# Redesigning a nanobody against a Chitinophaga HxlR-family regulator

The target is an HxlR-family DNA-binding transcriptional regulator from Chitinophaga.

Target sequence: MQTYERKTPEDLDCGVTVFMKVLGAKWKPCIVDLINRGYKRPSEIHKQLIAATPRVVDMQLKELESYGIVCKKVHKGFPLHVDYSLTDMGKSLLPVIVSMDQWGAAYSGKVKKVSSGRQAASCMVSTTE

Starting nanobody, numbered sequentially: DVQLVESGGGLVQAGGSLRVSCAASGRTDSTNSMGWFRQAPGKEREFVAAIILILGKTYYADSVKGRFTISRDSAKNTVYLQMNSLKPEDTAVYYCAARPRLFVKGLRRPGGYDYWGQGTQVTVSS

Computed backbone of the complex, before any changes:
Amino acid sequence: MQTYERKTPEDLDCGVTVFMKVLGAKWKPCIVDLINRGYKRPSEIHKQLIAATPRVVDMQLKELESYGIVCKKVHKGFPLHVDYSLTDMGKSLLPVIVSMDQWGAAYSGKVKKVSSGRQAASCMVSTTE
Amino acid sequence: DVQLVESGGGLVQAGGSLRVSCAASGRTDSTNSMGWFRQAPGKEREFVAAIILILGKTYYADSVKGRFTISRDSAKNTVYLQMNSLKPEDTAVYYCAARPRLFVKGLRRPGGYDYWGQGTQVTVSS
Repeated sequence: MQTYERKTPEDLDCGVTVFMKVLGAKWKPCIVDLINRGYKRPSEIHKQLIAATPRVVDMQLKELESYGIVCKKVHKGFPLHVDYSLTDMGKSLLPVIVSMDQWGAAYSGKVKKVSSGRQAASCMVSTTE
Repeated sequence: DVQLVESGGGLVQAGGSLRVSCAASGRTDSTNSMGWFRQAPGKEREFVAAIILILGKTYYADSVKGRFTISRDSAKNTVYLQMNSLKPEDTAVYYCAARPRLFVKGLRRPGGYDYWGQGTQVTVSS
């Protein structure tokens, strides 16, 4: 008998948890934006995301495909190449991604200050302050 | 392929109001952000206002904030610039611009836009 079994399951009844499962990787919002703008081939997407390794971008593309966000078409011929496009589900994420961008733009000065410099307050001390 | 046609420019006295409009035709997926720029003689083209159409978020240059309002009519695929409390310094050719990009980066710069109208003259007499 298992007297106590505890799992820490993802709360898939929580919409934020669902979004994070689908879109919660570093490059996924950027990948969706690039495909929406017409960058269809993995090589085109790689060139736009210089800071990301091609392997990480390809992994995130596969995850987006597995969730039905993007659709892959394989063009048979020589050379073989792959084009991605947004599904209707993928297009429905665009307002969310735009809202994320607008928030980031509004607060970018504060975030950059934390990331590039620590002369201000970079660390929270105890609540007794 | 997107075509932008401005209209509504003209001569107006200082303190007056004018509404310019920009009708977009062609690929609607290429007009996800639209903006207004202006160019006075001897000056560089400068940002006036923009709208990101998905959420309807609007942006303004400091020099026009509170006086100008950008809006849209999605049924007509048309963007408007309502210009109130006009000053002689608002005299310029006003250009409509559009782009498929949805992000704020580049929204305030002419180089961030892919499609341009031919412009409409707005003249504010003192």

All structures and binding effects described here are predicted by computation, not measured in a laboratory.

## R101I/V104L

What does R101I/V104L do to the starting design? The variant underperforms in silico. In the parent sequence, CDR3's R101 lies against the target's R37 despite their shared positive charge, while V104 makes a backbone hydrogen bond to target D101 and packs against Q102 and A105. Removing the like-charge pairing sounds helpful, but the variant has no reliable pose to show what goes wrong.

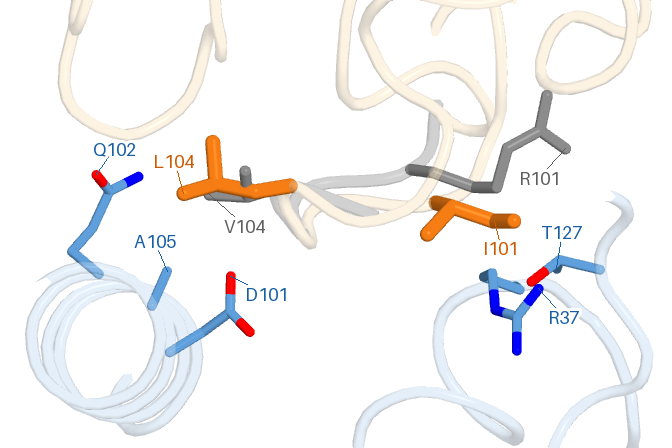
R101I/V104L near target R37, D101, Q102 and A105, with old side chains gray, new ones orange and target residues blue. Dashes in these pictures mark polar contacts in a single prediction; some don't hold up in repeat predictions, and the text doesn't count them.

## Y59R/P100L

How does Y59R/P100L fare? It brings a predicted gain and becomes the parent sequence. CDR2 position 59 only grazes target Q102 with either residue, but in CDR3, leucine packs against target R37 where proline had no stable contact.

The pose also shifts. Binder I54 reaches target V98, and L102 gains packing and a backbone hydrogen bond with target D33, while binder L55, K57 and V104 let go of target S99, Q102 and A105, respectively. Removing proline may let the loop settle differently, though neither substitution is tested alone.

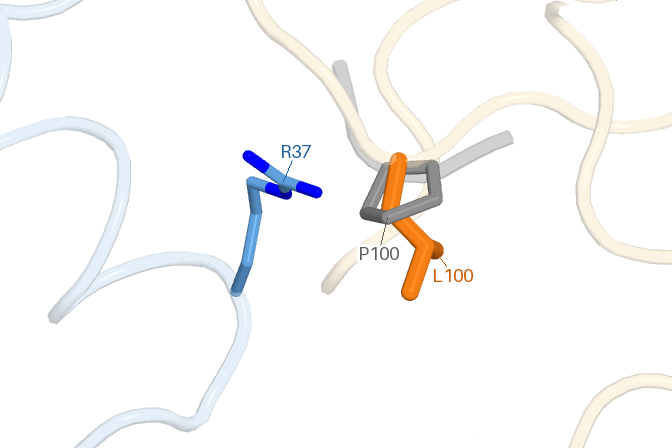
P100L beside target R37, with the old binder overlaid on the new pose.

## I54S/F103H/K105R

What follows from I54S/F103H/K105R? A large predicted loss, with no dependable pose. In the parent sequence, I54 covers the target's hydrophobic L94, P95 and V98, F103 nestles among target C30, D33, I97, D101, C123 and M124, and K105 merely brushes M124. Serine and histidine plausibly weaken that packing by being smaller and more polar.

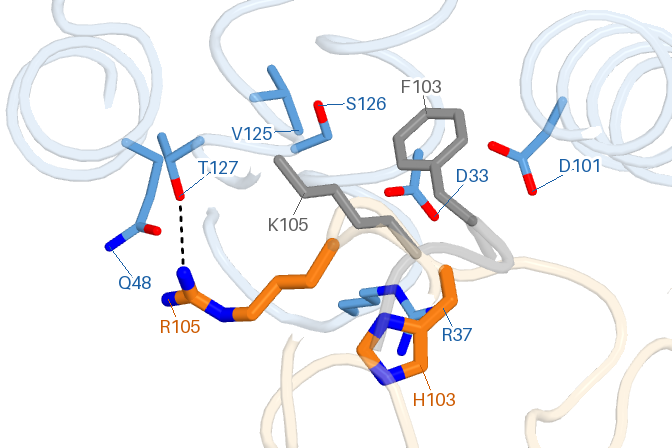
F103H and K105R with target residues including D33, R37 and D101.

## I54V/L100F/F103E

How does I54V/L100F/F103E compare? It underperforms badly in silico. Valine trims the binder's contact surface at 54, phenylalanine adds bulk where L100 meets target R37, and glutamate replaces the ring at 103. A negative charge between the target's acidic D33 and D101 is the likeliest problem, although no trustworthy pose confirms it.

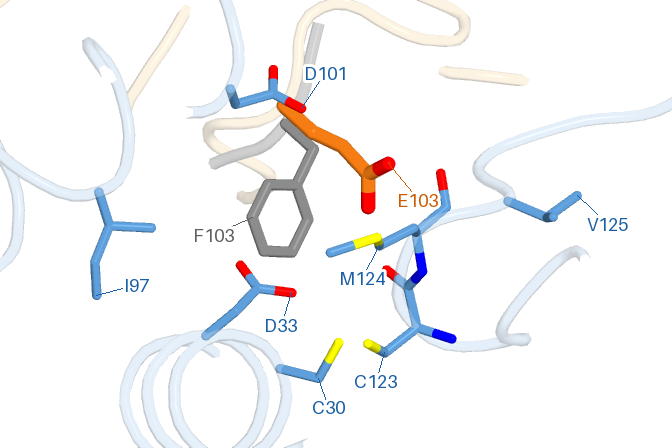
F103E overlaid on the earlier pose, among target residues including D33, I97 and D101.

## K57T/L100Q/F103Y

What comes of K57T/L100Q/F103Y? The predicted loss is large, and the binding pose is unresolved. Binder K57 hardly touches target Q102, so the other two positions seem more consequential. Glutamine makes the contact with target R37 polar, and tyrosine adds a hydroxyl to a ring already surrounded by target residues.

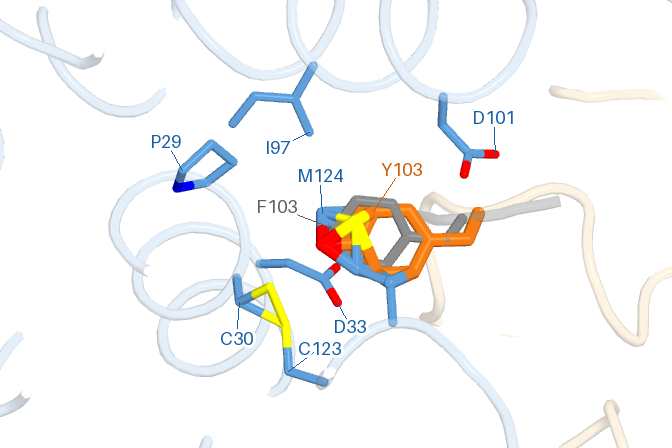
F103Y among target residues including C30, D33, I97 and D101.

## R101G

What does R101G do by itself? Predicted performance is essentially unchanged, so the parent sequence stays. The binder's arginine packs against target R37, whereas glycine only skims D33 and R37. Lost packing and relieved charge repulsion may roughly cancel.

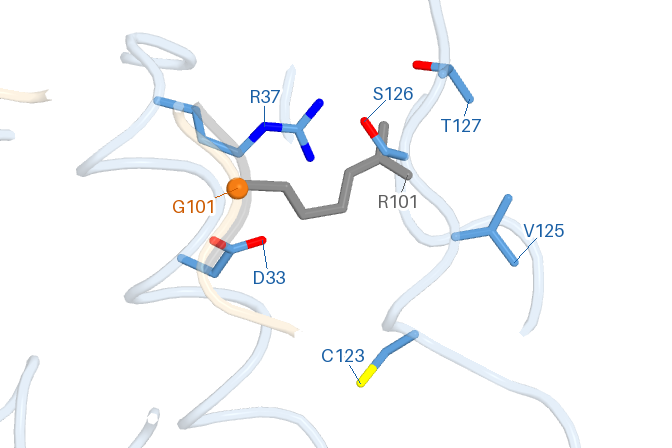
R101G near target D33 and R37.

## I52V/K57R/G111D

Where does I52V/K57R/G111D land? It underperforms the parent sequence in silico and lacks a reliable pose. In CDR2, I52 lightly touches target V98 and Q102, and K57 grazes Q102, while CDR3's G111 has no lasting target contact. These marginal contacts do not explain the loss.

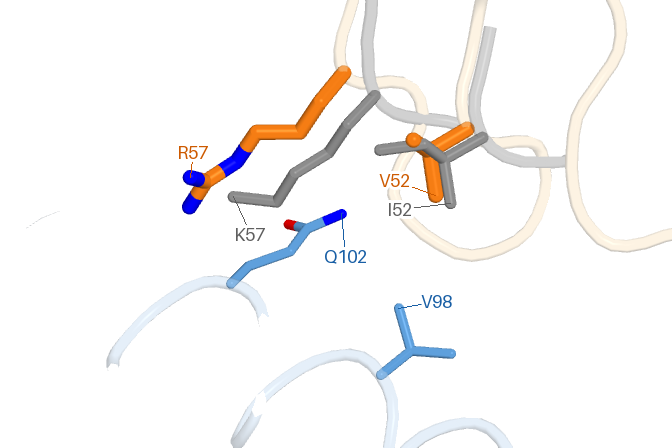
I52V and K57R near target V98 and Q102.

## R99I/L102T

What is the effect of R99I/L102T? The variant falls far behind in silico, with no convincing pose. Binder R99 has no steady contact, but L102 packs against target D33, L94, I97 and V98 and hydrogen-bonds to D33 through its backbone. Short, polar threonine probably fills this site poorly, and replacing R99 could also disturb the loop.

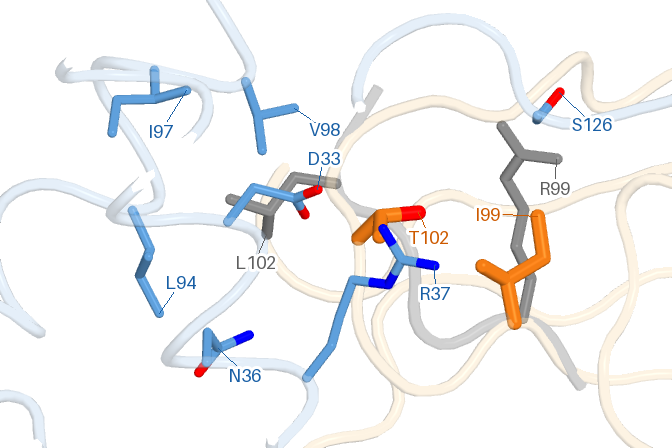
R99I/L102T overlaid on the earlier pose, near target D33, L94, I97 and V98.

## S30N

How does S30N perform in CDR1? It outperforms the parent sequence in silico and is carried forward. Serine only brushes target N36, whereas asparagine hydrogen-bonds to that residue's backbone. The longer polar side chain appears to bridge the gap, and here the gain belongs to a single substitution.

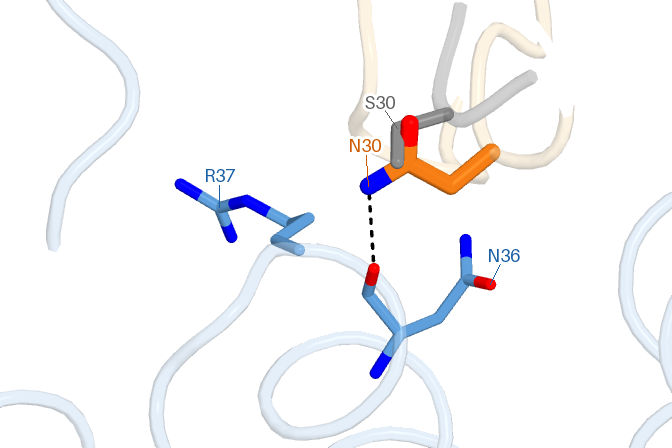
S30N beside target N36 and R37.

## R101T/L102H

What happens with R101T/L102H? A steep predicted loss results, and the pose is uncertain. Threonine removes the binder's positive charge beside target R37, while histidine puts a polar ring where L102 meets target L94, I97 and V98. Since the arginine was dispensable in R101G, suspicion falls on the histidine, though threonine may contribute.

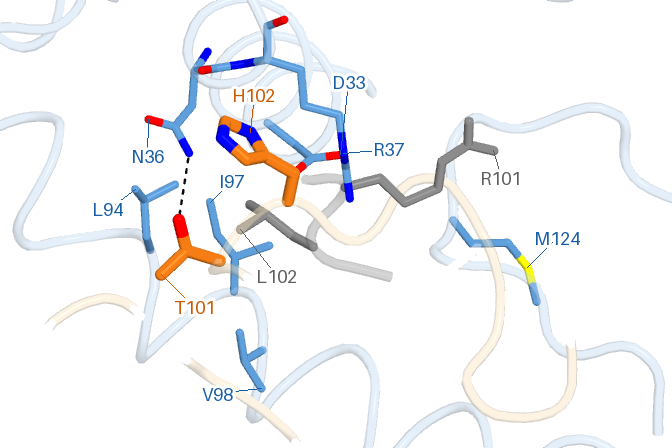
R101T/L102H near target R37, L94, I97 and V98.

## R101I/F103L

How does R101I/F103L measure up? It heavily underperforms in silico and finds no dependable pose. The parent's F103 contacts target P29, C30, D33, I97, D101 and C123, and leucine, though hydrophobic, may not replace its broad, flat ring. Isoleucine at binder position 101, beside target R37, also appeared in an earlier loss, so either substitution could be responsible.

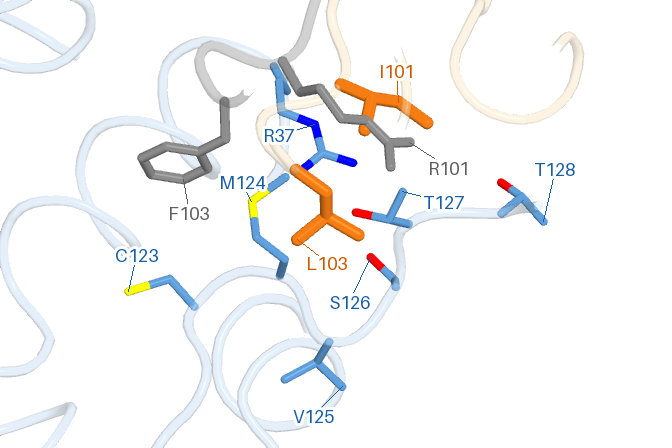
R101I/F103L overlaid on the earlier pose, near target R37, C123 and M124.

## N32I/R101G

What does N32I/R101G yield? A predicted gain, making it the new parent sequence. CDR1's N32 only grazes target N36, while isoleucine also lightly reaches the hydrophobic L94 and V98. Glycine again removes the like-charge pairing with target R37, and binder N30 and L100 both gain backbone hydrogen bonds to target N36. R101G was neutral on an earlier parent, which suggests that N32I or the combination supplies the benefit.

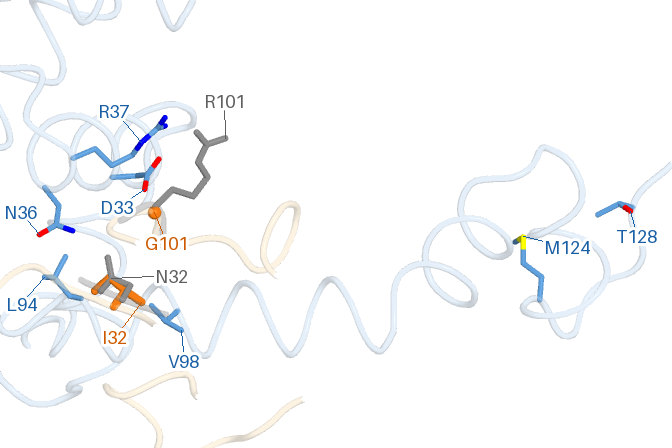
N32I/R101G near target D33, N36, R37, L94 and V98.

## L102I/F103Y

What about L102I/F103Y? The variant suffers a large predicted loss. At binder position 102, isoleucine keeps the backbone hydrogen bond to target D33 and the packing on D33, I97 and V98, but loses V32 and L94. At 103, tyrosine stays against target D33 and D101 and touches C123, but leaves C30 and I97. A relocated branch and an added hydroxyl are small changes, so these sites appear sensitive to exact shape.

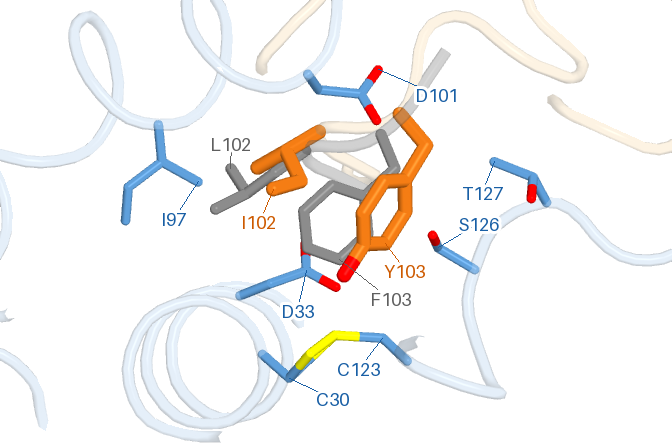
L102I/F103Y among target residues including C30, D33, I97 and D101.

## I54V/K57S/V104L

How does I54V/K57S/V104L turn out? It outperforms the parent sequence in silico and replaces it. Binder V54 keeps target P95 and V98 while giving up L94, and S57 grazes target Q102 much as lysine did. Binder L104 retains the backbone hydrogen bond to target D101 and adds packing against Q102.

That extra reach is a plausible source of the gain, though it is not isolated. I54V and V104L each appeared in an earlier loss, a reminder that a variant's outcome need not apply to every substitution in it.

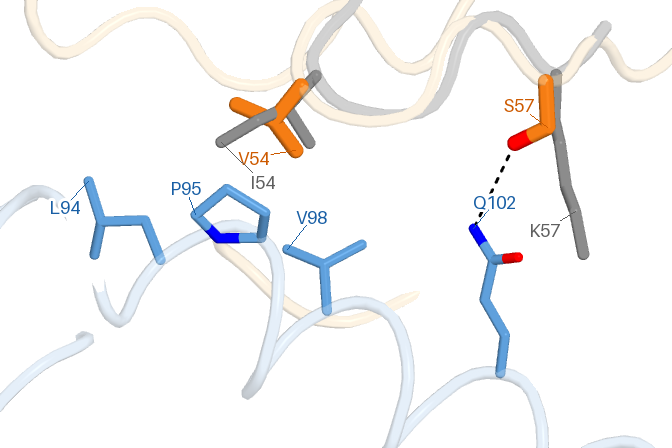
I54V and K57S near target L94, P95, V98 and Q102.

## D29P/G101L

What does D29P/G101L change? It produces a large predicted loss. CDR1's D29 forms a salt bridge with target K91, and proline leaves no stable contact there. Binder L101 packs against target R37, which glycine only skimmed. Binder N30 also gains packing on target N36, and F103 on target P29 and C30, while L104 loses Q102. The added packing may fail to offset the missing salt bridge, or the substitutions may restrict the loops.

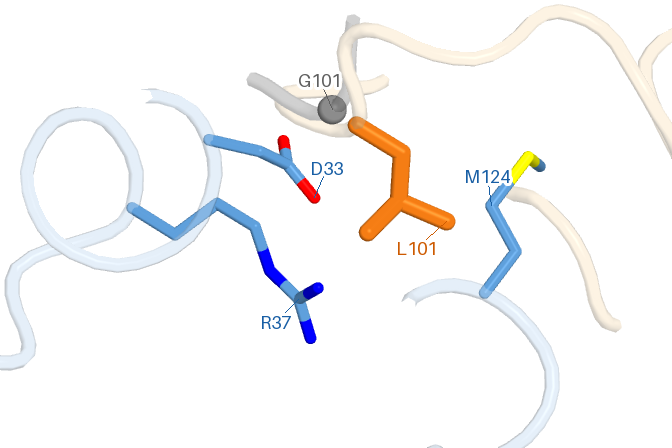
G101L near target D33, R37 and M124.

## L102Y/K105R

How does L102Y/K105R do? It underperforms by a wide margin in silico, without a reliable pose. Tyrosine is probably too bulky for the space binder L102 occupies among target D33, L94, I97 and V98. K105R conserves charge at a binder position that only brushes target M124, though its effect cannot be separated.

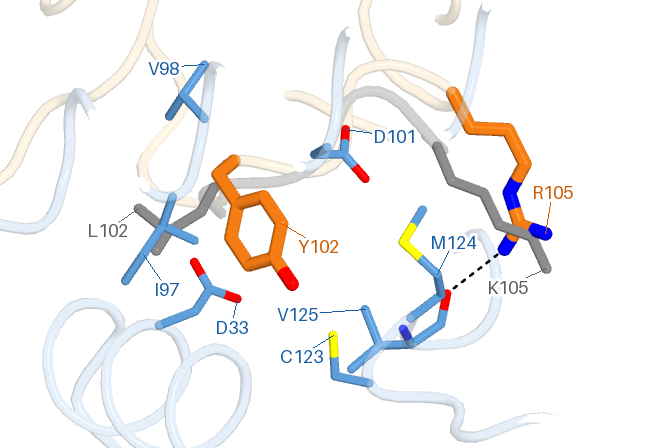
L102Y/K105R near target D33, I97, V98 and M124.

## What this target wants from a binder

The best design carries S30N/N32I/I54V/K57S/Y59R/P100L/R101G/V104L. It far outperforms the starting nanobody in silico, and its interface is predicted with confidence.

Final sequence: DVQLVESGGGLVQAGGSLRVSCAASGRTDNTISMGWFRQAPGKEREFVAAIILVLGSTRYADSVKGRFTISRDSAKNTVYLQMNSLKPEDTAVYYCAARLGLFLKGLRRPGGYDYWGQGTQVTVSS

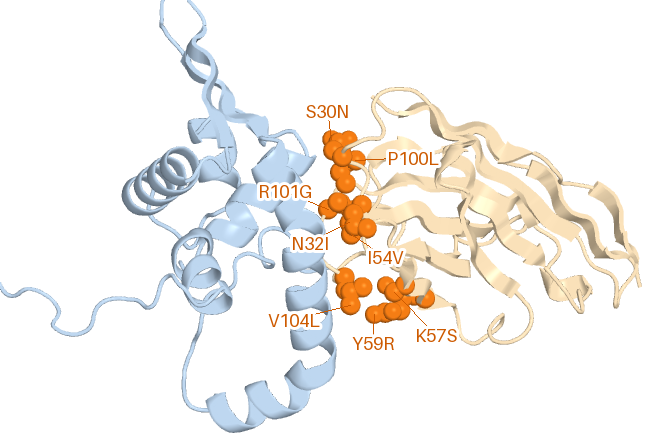
The final complex, with the target pale blue, the binder pale orange and side chains that differ from the start as orange spheres.

The predictions favor a hydrophobic center built on CDR3. Binder L102 sits against target D33, L94, I97 and V98, and F103 against D33, I97 and D101. Every variant altering either has a large predicted loss, though always alongside other substitutions. Aliphatic side chains extend this surface: binder I32 on target L94, V54 and L55 on target P95 and V98, L100 on target R37, and L104 on target Q102.

Polar contacts anchor that packing. The backbones of binder L100, L102 and L104 hydrogen-bond to target N36, D33 and D101, respectively. In CDR1, the predictions favor asparagine at 30 to reach the backbone of target N36, and an acidic residue at 29 to pair with target K91. Binder position 101 needs no side chain, and glycine suffices.

The modelled outcomes argue against polar, charged or reshaped side chains at binder positions 102 and 103, and against giving up the salt bridge at 29.